The starting design was a 71-residue helical minibinder with no reliably predicted way of sitting on its target, an acetyltransferase from Pseudomonadota. All structures and binding effects described here were inferred by computation, and none was measured.

Target sequence: MDSVTVFQVAADRIETHFDDLAAIIRESVGGGGAIGFLQPFTADDADRFWRRTIRPEIASGQRILFAAARNGPIVGTVQLVVGMPPNQPHRCEIAKMAVRPAARRQGIARALLAAAERQARALGRTLVTLDTRTGDSAEALYASMGFERAGIIPDYALDPDGAARHATTCMFKRL

Starting binder sequence: SIDFSKLSRQELLEVRVDMFGELEDYAYENNDEELADQIEAVMKKLVQAETHEDIVEIAEELAEMVEEINQ

Each trial altered the running best, initially this design, and its substitutions were carried forward only where stated.

## Trial 1: E24H

E24H replaced an acidic residue in the binder's first helix, where no contacts could yet be assigned. The variant scored about level with the starting design. Its placement remained uncertain, leaving no interface to interpret.

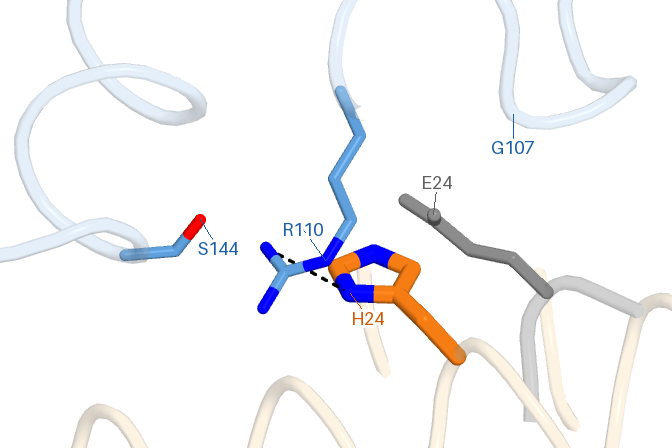
E24H is shown with the old side chain in gray, the new one in orange, and target Gly107, Arg110 and Ser144 in blue. Only one of the repeated predictions is pictured each time, with dashes for its possible hydrogen bonds; the text follows the consensus of the predictions, so the two can differ.

## Trial 2: G21Q + M43I

G21Q added a polar side chain to the first helix, and M43I put a branched one in the second. Neither original residue had a known partner. The pair scored below the starting design. With the binder still unplaced, contacts could not explain the drop.

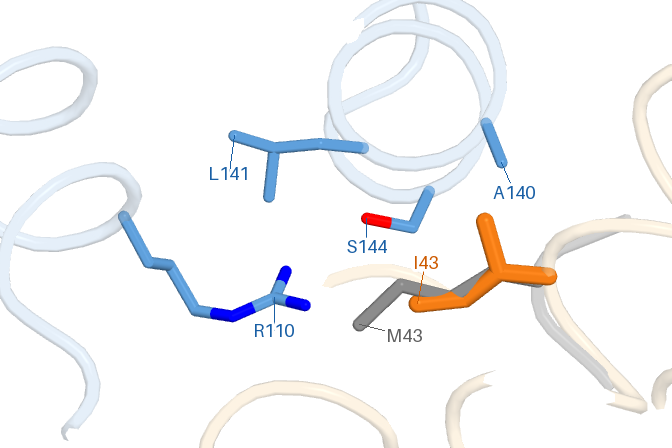
M43I is shown with target Arg110, Ala140, Leu141 and Ser144.

## Trial 3: L13R

L13R exchanged a first-helix leucine, also without assignable contacts, for a longer, positively charged residue. It scored far above the starting design and became the running best.

The binder now had a defined position. Its Arg13 lay against target Gly146 and Lys173 and hydrogen-bonded to the backbone of target Arg174. Because the nearby target Arg121 and Lys173 were also positive, the benefit probably came from reach and flexibility more than from charge.

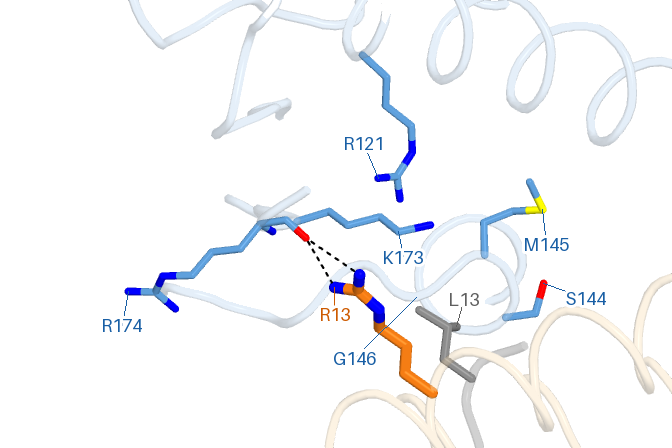
L13R is shown with target Arg121, Gly146, Lys173 and Arg174.

## Trial 4: G21A

G21A added a methyl group where the binder's first helix just grazed target Arg110. The design scored about the same as the running best. Alanine made fuller contact with that arginine, but the extra packing apparently mattered little.

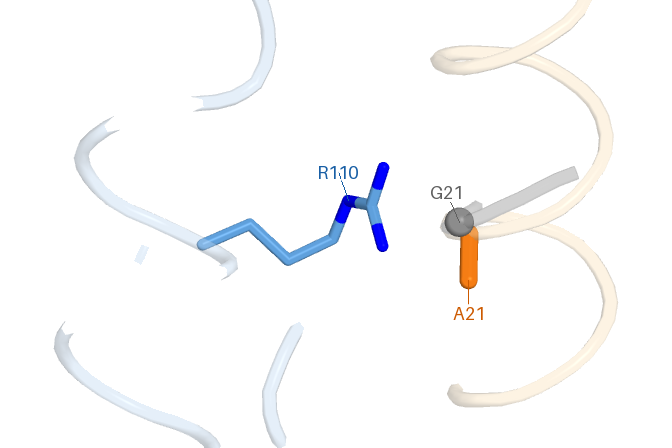
G21A is shown with target Arg110.

## Trial 5: V17T + V47A

V17T introduced a hydroxyl where the first helix rested on target Met145, while V47A shortened a second-helix residue touching target Glu139 and Ala140. Together they scored far below the running best, and the binder could no longer be placed reliably. Weakening hydrophobic contact on both helices was a plausible cause, though the two effects could not be separated.

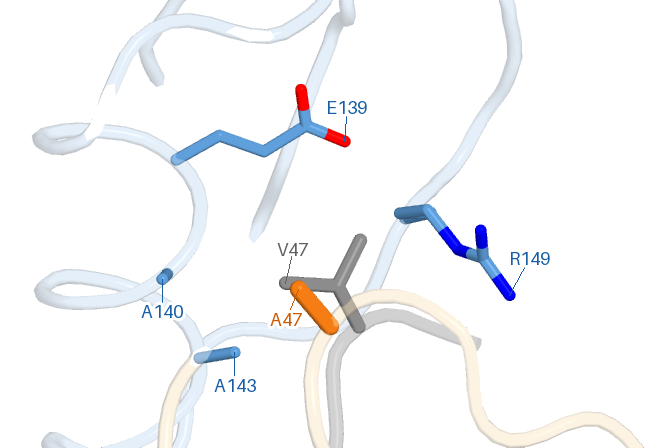
V47A is shown with target Glu139, Ala140, Ala143 and Arg149.

## Trial 6: R13K + A49V

R13K replaced the arginine that reached target Gly146, Lys173 and Arg174, and A49V enlarged a binder loop residue with no lasting target contact. This variant scored below the running best.

Binder Lys13 still touched target Gly146 and hydrogen-bonded to its backbone, but gave up Lys173 and Arg174 for a salt bridge with target Glu148. Lysine's compact charge may have drawn it away from a better position. Binder Val49 found no partner, although it could still have contributed to the loss.

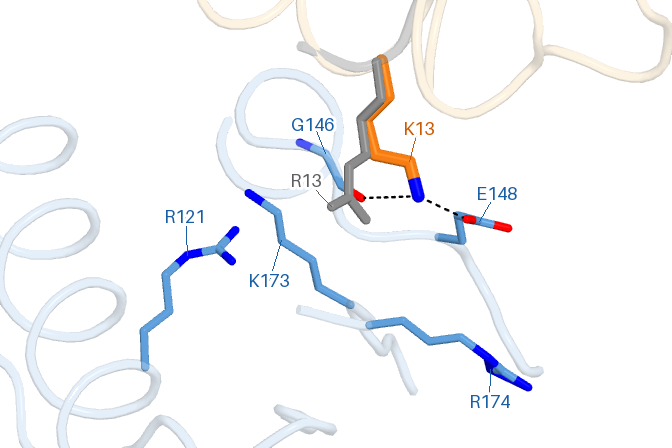
R13K is shown with target Gly146, Glu148, Lys173 and Arg174.

## Trial 7: L46N

L46N put a small amide in place of the second-helix leucine that leaned on target Ala143. Scoring far above the running best, it was carried forward alongside L13R.

Binder Asn46 hydrogen-bonded to the backbone of Ala143, suggesting that this spot rewarded a polar partner over simple hydrophobic contact. Other shifts may have helped: binder Val47 moved from target Ala140 to Ala143, and binder Tyr28 left target Arg70 for Arg105 and Gly107.

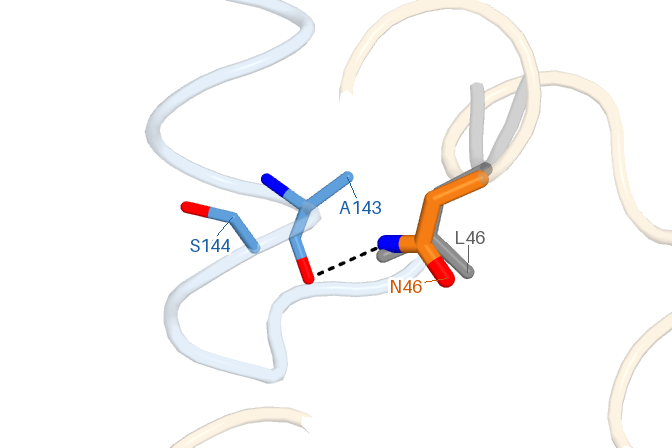
L46N is shown with target Ala143 and Ser144.

## Trial 8: D37E + M43N

In the second helix, D37E lengthened an acid that formed a salt bridge with target Arg105, and M43N replaced a methionine lying across target Ala140, Leu141 and Ser144. The result scored far below the running best and had no dependable placement. Since D37E preserved the charge, the short, polar asparagine on a largely nonpolar patch was the likelier cause, but neither substitution was tested alone.

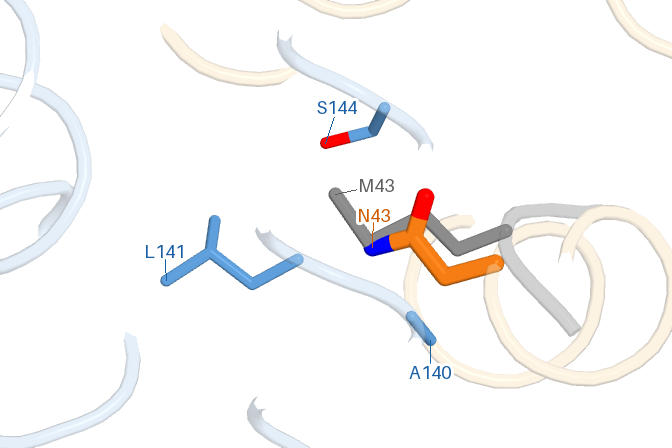
M43N is shown with target Ala140, Leu141 and Ser144.

## Trial 9: Q48L

Q48L made the end of the second helix more hydrophobic, at a glutamine that only brushed target Arg149. It scored neither clearly above nor below the running best. Leucine's contact was just as faint, so it probably buried little additional surface.

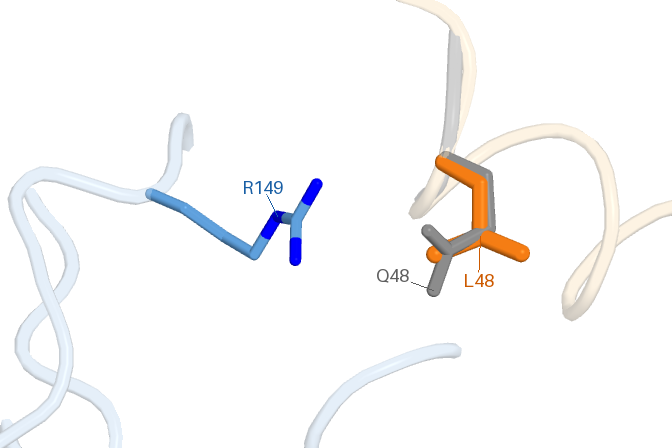
Q48L is shown with target Arg149.

## Trial 10: D37P + V47A

D37P removed an acid paired with target Arg105. V47A trimmed the valine that touched target Glu139, Ala143 and Arg149 and hydrogen-bonded to Arg149 through its backbone. The combination scored far below the running best.

Binder Pro37 made no consistent contact, neighboring Ala36 lost target Arg105, and binder Ala47 touched only target Ala140. Proline lacks the amide hydrogen that helices rely on, so distortion may have compounded the lost salt bridge and packing.

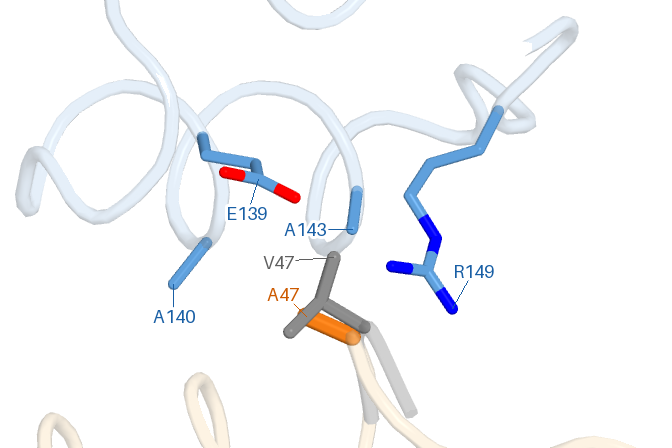
V47A is shown with target Glu139, Ala140, Ala143 and Arg149.

## Trial 11: R9S + Y28M

At one end of the first helix, R9S removed the arginine paired with target Glu148. At the other, Y28M replaced a ring resting on the target loop of Arg105, Gln106 and Gly107. These substitutions scored far below the running best.

Binder Ser9 had no stable partner, and Met28 touched target Met1 and Gln106. Binder Arg13 abandoned target Lys173 and Arg174 for the vacated Glu148, while binder Glu24 gained packing against target Arg110. Arg9 may therefore have helped keep Arg13 in place by occupying that acid, though losing the tyrosine could also explain the decline.

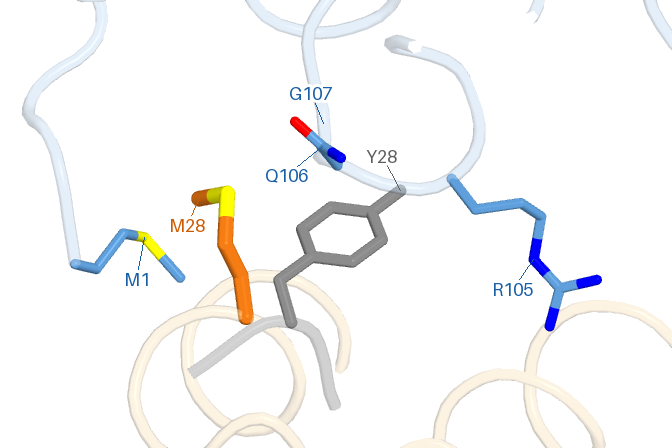
Y28M is shown with target Met1, Arg105, Gln106 and Gly107.

## Trial 12: R13H

R13H put a compact ring in place of the arginine contacting target Gly146, Lys173 and the Arg174 backbone. The design scored far below the running best, and its position on the target became uncertain. Like the original leucine, histidine was probably too short, and too bulky near the backbone, to fit this site.

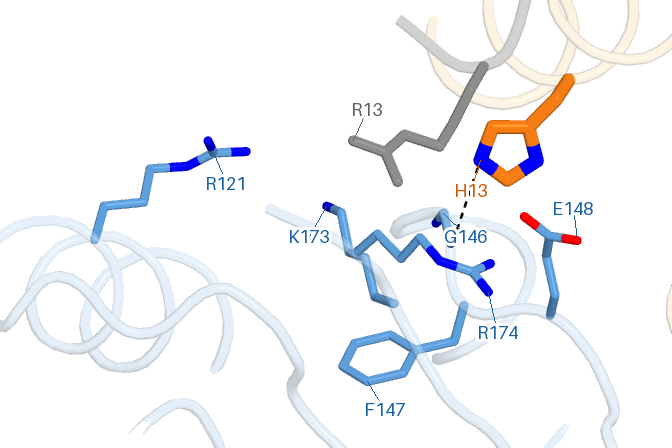
R13H is shown with target Gly146, Phe147, Glu148, Lys173 and Arg174.

## Trial 13: A36W + V47L

Both substitutions enlarged second-helix residues: A36W against target Arg105, and V47L against target Glu139, Ala143 and Arg149. The pair scored above the running best, and both were kept.

Binder Trp36 lay against Arg105 and hydrogen-bonded to its backbone. Binder Leu47 retained valine's contacts, including the backbone hydrogen bond, and added target Ala140. Meanwhile, binder Tyr28 traded target Arg105 and Gly107 for Arg70. Fuller coverage of the surface plausibly helped, but neither substitution could be credited alone.

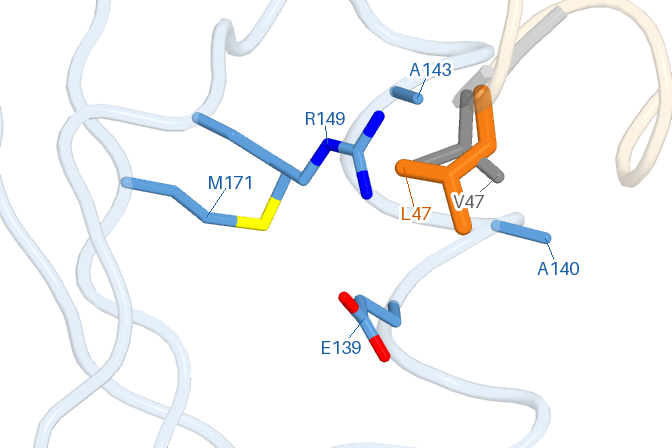
V47L is shown with target Glu139, Ala140, Ala143, Arg149 and Met171.

## Trial 14: F20H + N31V

F20H made a first-helix ring on target Ser144 smaller and more polar, while N31V altered a binder loop residue without a regular target partner. This design scored far below the running best.

Binder His20 touched target Arg110 as well as Ser144, and Val31 remained unengaged, so lost contacts did not explain the result. Burying a polar ring or straining the turn between the helices might have been responsible.

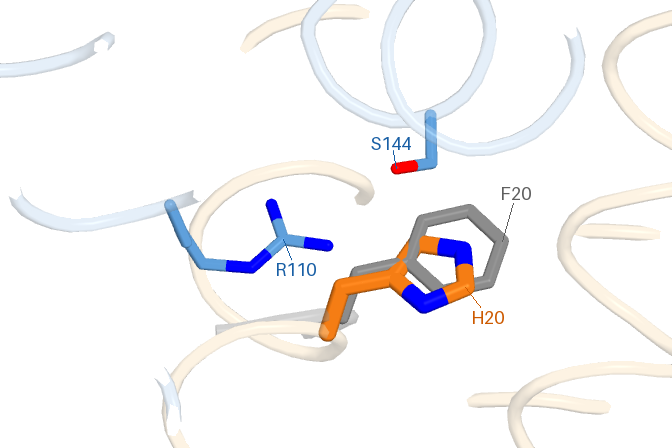
F20H is shown with target Arg110 and Ser144.

## Trial 15: R13M

R13M placed a neutral, unbranched side chain where arginine met target Gly146, Lys173 and Arg174. It scored roughly even with the running best, and arginine stayed.

Methionine preserved the packing against Gly146 and Lys173, without the hydrogen bond to Arg174 or the like-charge approach to target Arg121 and Lys173. Those changes may have offset each other. In this background, shape appeared to matter more than positive charge.

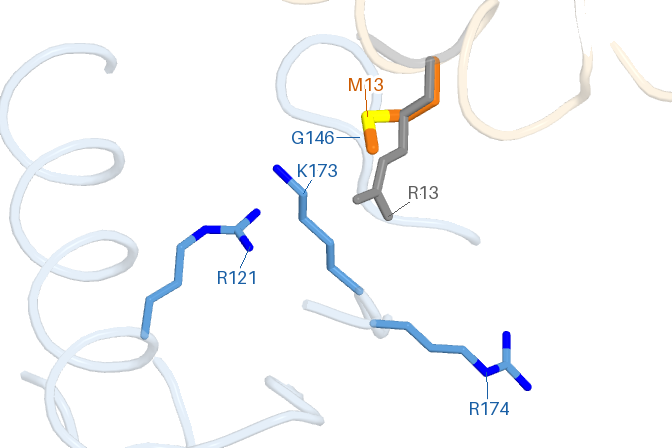
R13M is shown with target Arg121, Gly146, Lys173 and Arg174.

## The design and its target

The best design came from trial 13, carried L13R + A36W + L46N + V47L, and scored far above the start, with a confidently predicted interface.

Final binder sequence: SIDFSKLSRQELREVRVDMFGELEDYAYENNDEELWDQIEAVMKKNLQAETHEDIVEIAEELAEMVEEINQ

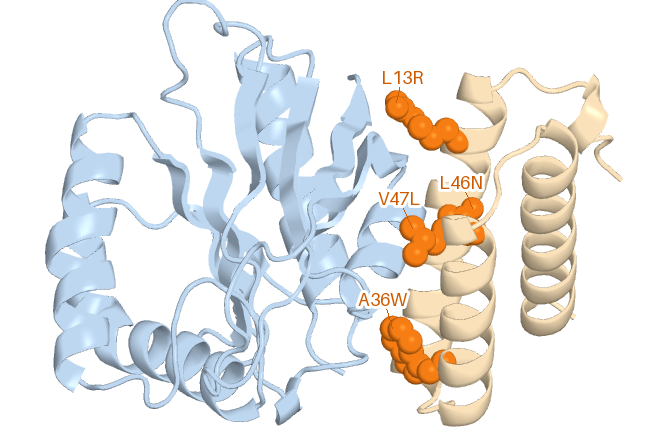
The final complex is shown with the target in pale blue, the binder in pale orange, and side chains differing from the start as orange spheres.

The predictions favored a hydrophobic center, with binder Val17, Phe20, Met43 and Leu47 covering the target helix from Glu139 to Met145. Beside it, they favored asparagine at binder position 46, bonded to the target Ala143 backbone. Position 13 did best with a long, flexible side chain, arginine or methionine, reaching target Gly146 and Lys173. Positions 13 and 46 had the clearest support from single substitutions.

Around that center, the favored design matched the target's charges. Binder Arg9 paired with target Glu148, binder Glu24 with target Arg110, and binder Glu33, Asp37 and Glu40 with target Arg105. The binder's aromatic Tyr28 and Trp36 covered adjoining target loops.

The predictions argued against leucine or histidine at binder position 13. More tentatively, because these changes came in pairs, they disfavored lysine there, smaller or more polar residues in the hydrophobic center, proline within the second helix, and removal of Arg9 or Tyr28.